The target was a transcriptional regulator with an XRE-family HTH domain, from Pseudomonadota.

Target sequence: MNIGRAIRLCRTKREASQGAVARQASCSVSYLSMLENNKRDPTLSTLIRVAQALQVPVGLLFFLASEQEDLGPIDEKTAGDLMQSILASLAKPTNATAQTGEQHG

Starting nanobody (numbered sequentially, not by an antibody scheme): QVQLVESGGGLVQPGGSLRLSCAASGRLFELDMMNWVRQPPGKGLEWVSGIFVFRGWTNYADSVEGRFTIIRDNDKKMVYLQMTSLKTEDTAVYYCARTDVLDPHEIYEGQGTQVTVSS

Predicted complex (target, then binder):
Amino acid sequence: MNIGRAIRLCRTKREASQGAVARQASCSVSYLSMLENNKRDPTLSTLIRVAQALQVPVGLLFFLASEQEDLGPIDEKTAGDLMQSILASLAKPTNATAQTGEQHG
Amino acid sequence: QVQLVESGGGLVQPGGSLRLSCAASGRLFELDMMNWVRQPPGKGLEWVSGIFVFRGWTNYADSVEGRFTIIRDNDKKMVYLQMTSLKTEDTAVYYCARTDVLDPHEIYEGQGTQVTVSS
Repeated sequence: MNIGRAIRLCRTKREASQGAVARQASCSVSYLSMLENNKRDPTLSTLIRVAQALQVPVGLLFFLASEQEDLGPIDEKTAGDLMQSILASLAKPTNATAQTGEQHG
Repeated sequence: QVQLVESGGGLVQPGGSLRLSCAASGRLFELDMMNWVRQPPGKGLEWVSGIFVFRGWTNYADSVEGRFTIIRDNDKKMVYLQMTSLKTEDTAVYYCARTDVLDPHEIYEGQGTQVTVSS
């Protein structure tokens, strides 16, 4: 499990500073920096707040953090199918607008 | 920002092989779900294959599984579709598409490359 890398990749994608994310997640900048560098294990509640600050479902954050050994007997084909299903679910419009996302992700 | 350029299409006989290429530019290639979709003549878009670039996880439509292989090259920011045992029903314009896993409403497509399978 590499949760720190997943947090950093998501934060970099959002173009957000550590300070902005830490403030929104109600934790210190140094604590977030330690999480991103794998110097601390987060509590579940802290991870949920960080995911919310990054605008990422916490389940997706865990899935991004997963390593091969965390998947156990789940093979790469099954992991790929799960990722596609997650993306398809997240792409659904909230009120059936003409927004695209129905292309098999 | 993100540019996608497909190449490698052409005319091939049934049973033949082709390798399509998709060049991606821009940031955060690692957090992309890269897909091949196709549009057969007179039909809508049909998903073919996908790869989650960060982990290398692949999946395929039932109609192409066992015949097509999606491949990544992270250093060159390339995705390929190796097609074998081609059939006439594989005739289509093939598009490379990028979905940002954090903003999956944002889909970027290339211009497409024509594949024609004909005797």

All structures and binding outcomes here were predictions, with no experiments behind them.

## Variant 1: p.Phe54Trp

The binder's Phe54, in CDR2, rested against Arg5 and Leu9 on the target's first helix. Changing it to tryptophan gave a better predicted binder, which became the current lead. The indole kept those contacts and also reached target Ala6 and Leu64, while binder Leu31 picked up target Cys10. The larger ring probably helped by bridging neighbouring helices.

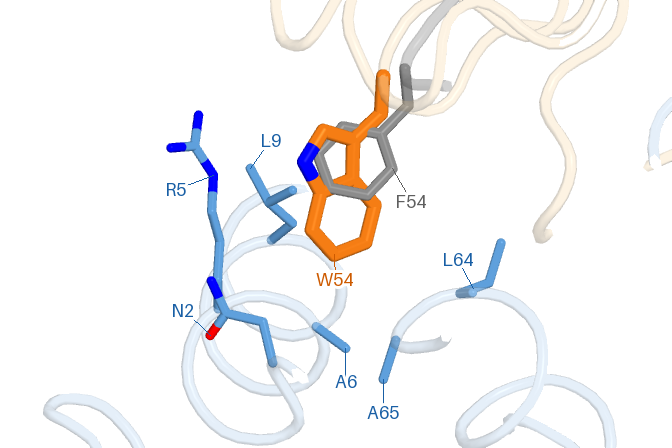
p.Phe54Trp, with the old side chain gray, the new one orange, and target residues including Arg5, Ala6, Leu9 and Leu64 blue. Only one of the repeated predictions is pictured each time, with dashes for its possible hydrogen bonds; the text follows the consensus of the predictions, so the two can differ.

## Variant 2: p.Gly56Tyr

Tyrosine replaced the binder's Gly56, which only grazed target Glu76. The modelled interaction got weaker, so glycine stayed. The ring made no more of Glu76, and target Gln84 lost its hydrogen bond to binder Asn35 while gaining contact with binder Trp47. Glycine may have allowed a loop shape that tyrosine disfavored.

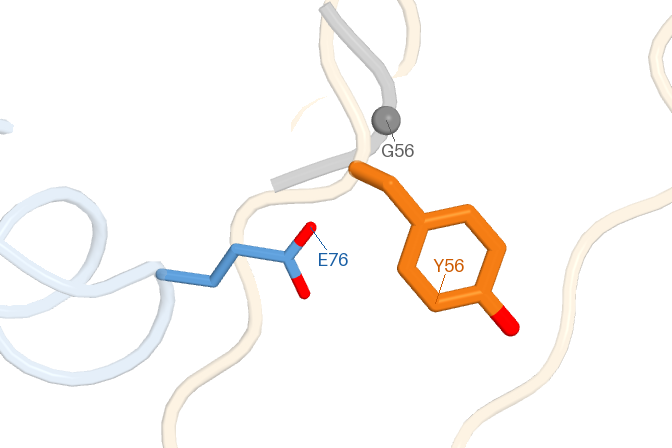
p.Gly56Tyr beside target Glu76.

## Variant 3: p.Trp57Phe

The binder's Trp57 lay across target Phe63, Leu71, Glu76, Ala79 and Met83. Phenylalanine here was predicted to destabilize the complex and was not kept. It touched target Gly80 instead of Met83, the pose shifted, and the hydrogen bond from binder Asn35 to target Gln84 disappeared. The smaller ring seemed unable to span this largely hydrophobic patch in the same way.

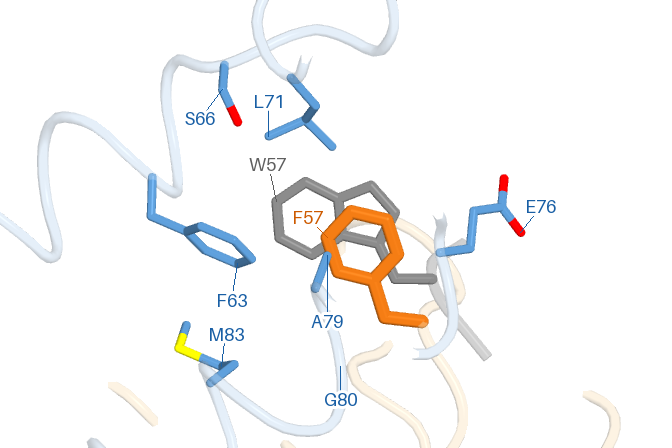
p.Trp57Phe among target Phe63, Leu71, Glu76, Ala79, Gly80 and Met83.

## Variant 4: p.Phe52Tyr

This change added a hydroxyl to the binder's Phe52, which sat against target Leu64 and Met83. The modelled interface deteriorated relative to the current lead. Tyr52 hydrogen-bonded to the backbone of target Gln84 and touched Met83 and Leu87, but let go of Leu64. The new bond apparently did not repay the lost packing and the cost of burying a polar group.

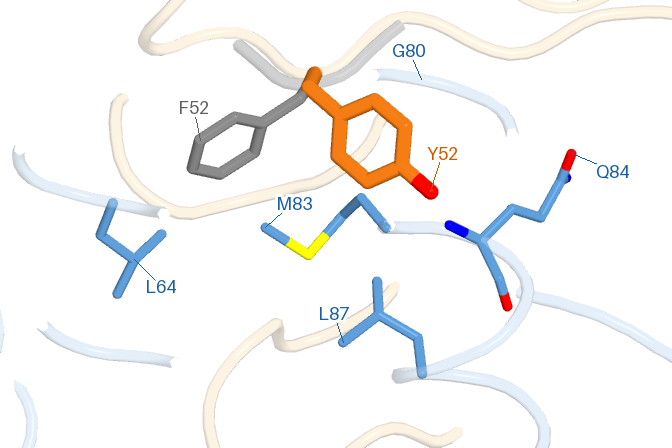
p.Phe52Tyr with target Leu64, Met83, Gln84 and Leu87.

## Variant 5: p.Met33Gln

Glutamine took the place of the binder's Met33, which contacted Gln84 and Leu87 on a late helix of the target. The change was expected to enhance affinity and was carried forward. Gln33 kept the same partners, and binder Val101 gained contact with target Leu64. An amide may have suited the polar surroundings of Gln84, although no new hydrogen bond appeared to support that idea.

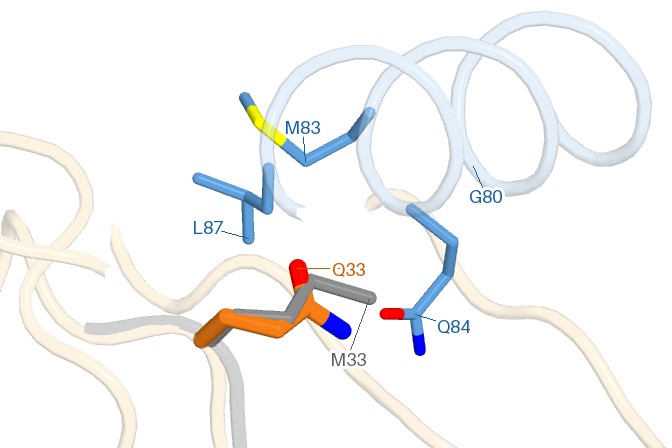
p.Met33Gln near target Gln84 and Leu87.

## Variant 6: p.Asn35His

The binder's Asn35, a hydrogen-bond partner of target Gln84, became histidine. This was a far poorer predicted binder than the current lead. No reliable pose emerged, so there were no new contacts to read. Possibly the bulkier ring could not fit where the small amide had.

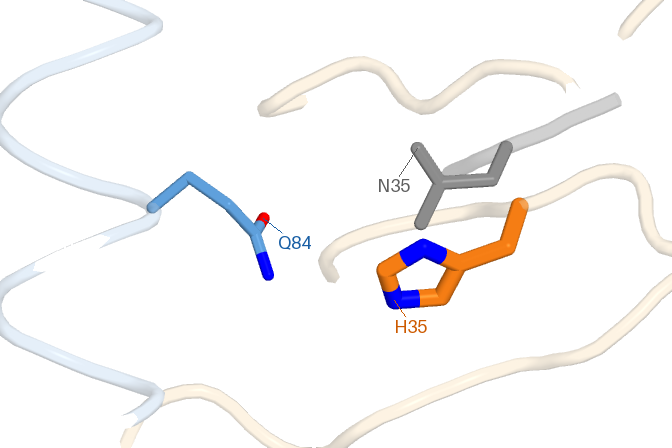
p.Asn35His with target Gln84.

## Variant 7: p.Arg27Gln

Arg27, in the binder's CDR1, had no consistent target contact when it was changed to glutamine. The modelled interaction weakened, and arginine was retained. Gln27 only brushed target Lys13. Binder Asp100 gained a salt bridge to that lysine, but binder Glu30 and Val101 lost touch with target Leu9 and Leu64, respectively. Local contacts did not explain the result, though losing a positive charge near target Glu15 might have mattered.

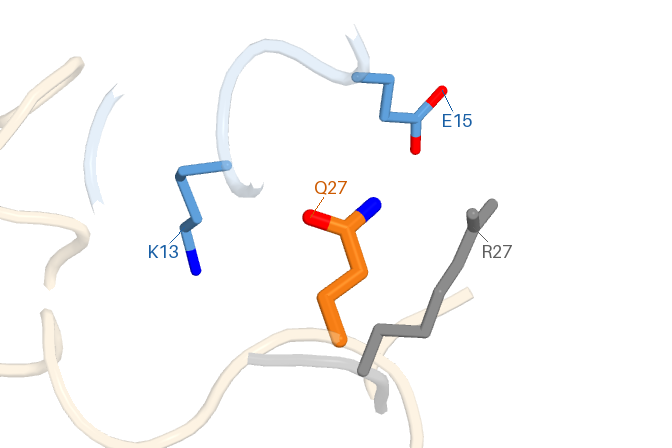
p.Arg27Gln near target Lys13 and Glu15.

## Variant 8: p.Asn35Thr

Threonine was next to replace binder Asn35, the residue hydrogen-bonded to target Gln84. It was predicted to destabilize the complex severely and was dropped. Thr35 made no lasting target contact, and binder Gln33 also came away from Gln84. A new bond from binder Trp54 to the backbone of target Leu64 did not compensate. Together with the histidine result, this suggested that the site needed asparagine's particular reach and geometry.

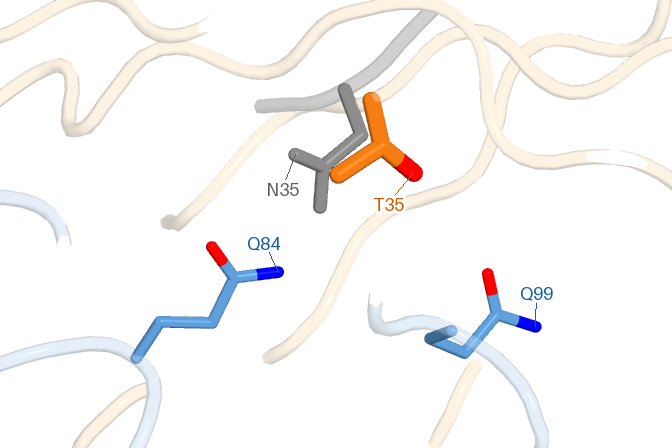
p.Asn35Thr with target Gln84 and Gln99.

## Variant 9: p.Trp54Ile

In the current lead, binder Trp54 covered target Arg5, Ala6, Leu9, Leu64 and Ala65. With isoleucine there, the modelled interface deteriorated sharply. Of those contacts only Arg5 survived, and the binder's CDR1 lost some of its hold on the first helix. The order of tryptophan, phenylalanine and isoleucine contacts pointed to a need for broad aromatic surface, and tryptophan stayed.

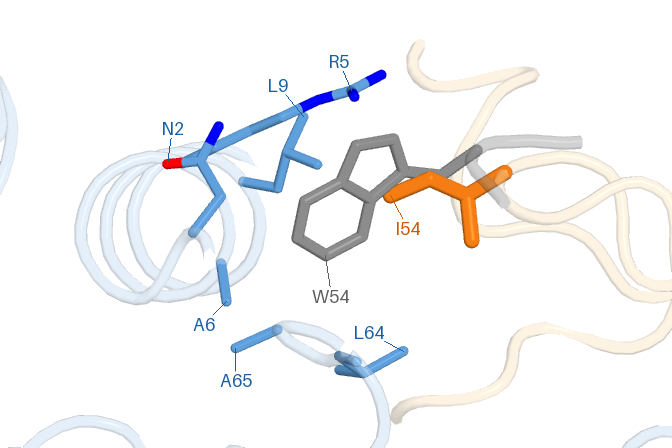
p.Trp54Ile among target Arg5, Ala6, Leu9, Leu64 and Ala65.

## Variant 10: p.Arg55Leu

The binder's Arg55 hydrogen-bonded to the backbone of target Leu64, Ala65 and Ser66 and leaned on Glu67. Substituting leucine was expected to reduce affinity greatly. The variant could not be placed on the target with confidence. Arginine had probably been satisfying exposed carbonyls at the end of a helix, which a hydrocarbon side chain cannot do.

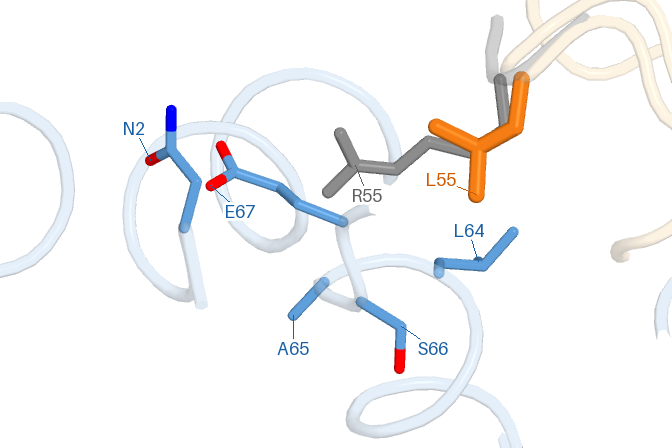
p.Arg55Leu beside target Leu64, Ala65, Ser66 and Glu67.

## Variant 11: p.Leu28Val

Valine shortened the binder's Leu28, which touched target Leu9, Thr12 and Lys13 and bonded to Lys13 through its own backbone. The modelled interaction got stronger, making this the current lead. Val28 preserved all those contacts, while neighbouring Arg27 gained a backbone hydrogen bond to target Lys13 and contact with Glu15. The compact side chain probably let CDR1 settle closer to the target.

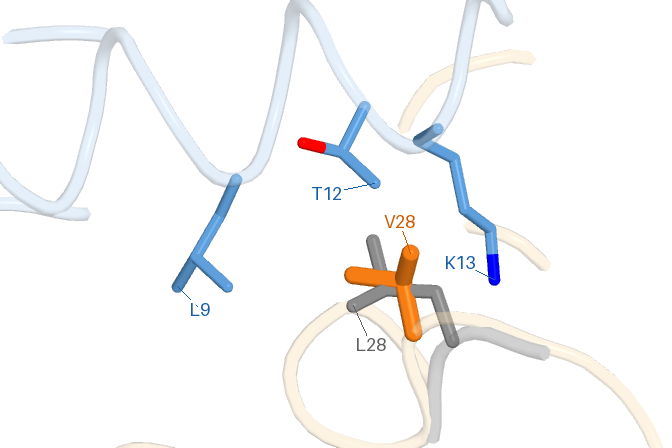
p.Leu28Val against target Leu9, Thr12 and Lys13.

## Variant 12: p.Trp57Phe

Phenylalanine was tried again on the updated lead, where binder Trp57 still covered target Phe63, Leu71, Glu76, Ala79 and Met83. The result was a much poorer predicted binder, this time without a dependable pose. The intervening changes had apparently not eased the need for the full indole.

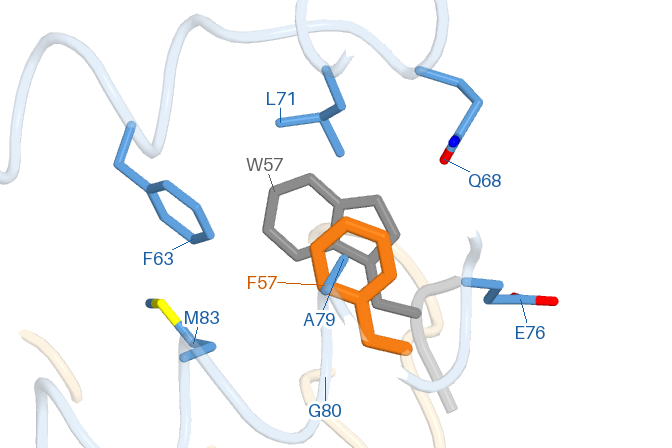
p.Trp57Phe with target Phe63, Leu71, Glu76, Ala79 and Met83.

## Variant 13: p.Val101Phe

In the binder's CDR3, Val101 nestled against target Leu64 and Leu87. Enlarging it to phenylalanine was predicted to destabilize the complex substantially, so valine remained. The ring touched target Val56, Leu60, Leu64 and Met83 but left Leu87. Despite some gains elsewhere, binder Val28 and Glu30 lost target Leu9, and Glu30 lost its salt bridge to target Arg5. The extra bulk may have levered CDR1 away.

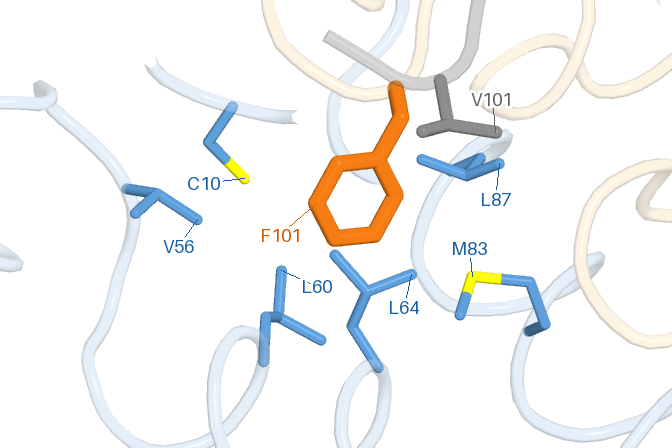
p.Val101Phe among target Val56, Leu60, Leu64, Met83 and Leu87.

## Variant 14: p.Val28Tyr

Tyrosine replaced binder Val28, which contacted target Leu9, Thr12 and Lys13. The modelled interaction became far weaker than the current lead's. Tyr28 bonded to the backbone of Thr12 but gave up Leu9 and the backbone bond to Lys13. Binder Arg27 also lost its bond to Lys13 and its salt bridge to target Glu15. As with leucine versus valine, a larger residue seemed to hinder close seating of the loop.

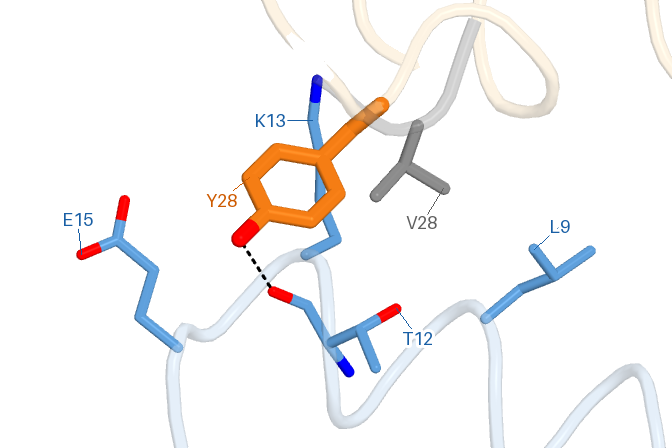
p.Val28Tyr near target Leu9, Thr12, Lys13 and Glu15.

## Variant 15: p.Leu102Trp

The binder's Leu102, tucked among target Cys10, Lys13, Arg14 and Val56, became tryptophan. This was expected to reduce affinity sharply, and it was not carried forward. No trustworthy binding arrangement was found. A plausible reading was that the pocket had room for leucine but not for a rigid indole.

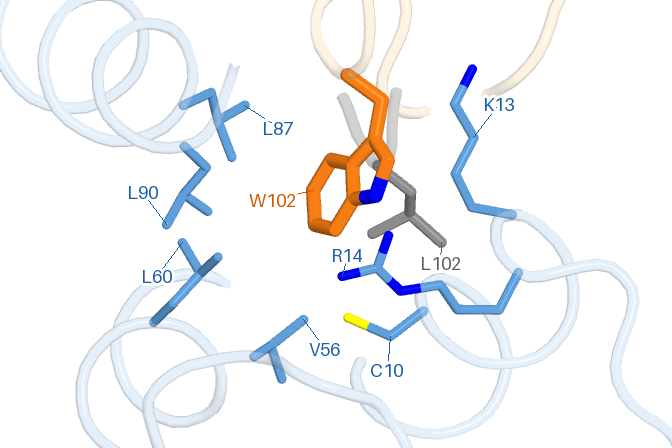
p.Leu102Trp with target Cys10, Lys13, Arg14 and Val56.

## Variant 16: p.Glu30Gln

This change neutralized binder Glu30, which formed a salt bridge with target Arg5 and touched Leu9. The modelled interface deteriorated, leaving the current lead in place. Gln30 only skimmed both residues, and binder Trp54 lost target Ala65. Because the two side chains are similar in size, the missing charge was the likely cause.

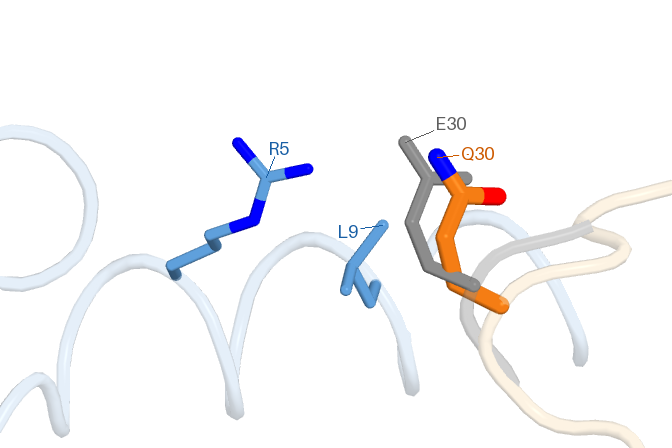
p.Glu30Gln beside target Arg5 and Leu9.

## Variant 17: p.His105Gln

The binder's His105 rested on target Ala91 and hydrogen-bonded to its backbone. With glutamine there, predicted affinity was essentially unchanged, and histidine was kept. Gln105 still touched Ala91 but lacked the hydrogen bond, suggesting that this bond contributed little.

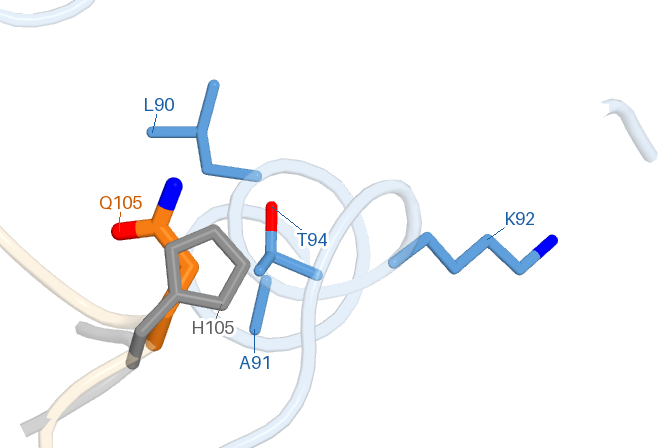
p.His105Gln near target Leu90, Ala91 and Lys92.

## The resulting design and what the predictions favored

The best design was variant 11, carrying p.Leu28Val + p.Met33Gln + p.Phe54Trp. It was a far better predicted binder than the start, although confidence in its modelled interface was only moderate.

Final sequence: QVQLVESGGGLVQPGGSLRLSCAASGRVFELDQMNWVRQPPGKGLEWVSGIFVWRGWTNYADSVEGRFTIIRDNDKKMVYLQMTSLKTEDTAVYYCARTDVLDPHEIYEGQGTQVTVSS

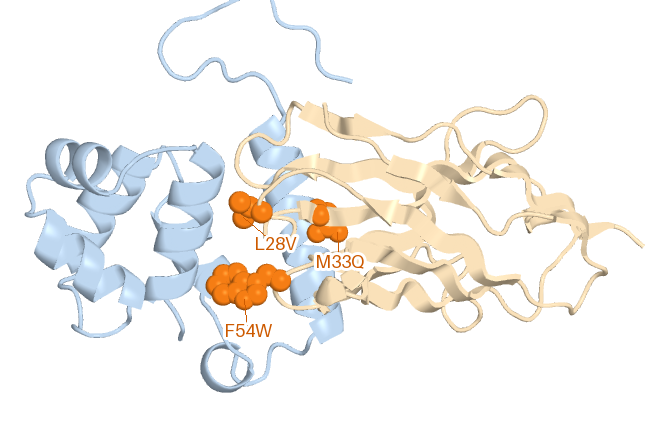
The final complex, with the target pale blue, the binder pale orange, and side chains that differ from the start as orange spheres.

The predictions favored broad aromatic side chains on the target's hydrophobic helical surfaces. Binder Trp54 bridged target Leu9 and Leu64, Trp57 spanned target Phe63 and Met83, and Phe52 did better without a hydroxyl. Binder positions 28, 101 and 102 instead favored modest aliphatic residues (valine, valine and leucine), and an aromatic replacement at any of them carried a large predicted penalty.

Among the binder's polar residues, the models favored Gln33 and Asn35 facing target Gln84, and Arg55 against the target backbone from Leu64 to Ser66. They also favored complementary charges, with binder Glu30 opposite target Arg5 and binder Arg27 opposite target Glu15. Binder position 56 did better as glycine than as tyrosine, while 105 tolerated glutamine.

By these predictions, the things to avoid were shrinking the tryptophans, enlarging the small hydrophobic residues, and replacing Asn35 or those charged partners. New local contacts were not enough when the rest of the modelled interface loosened.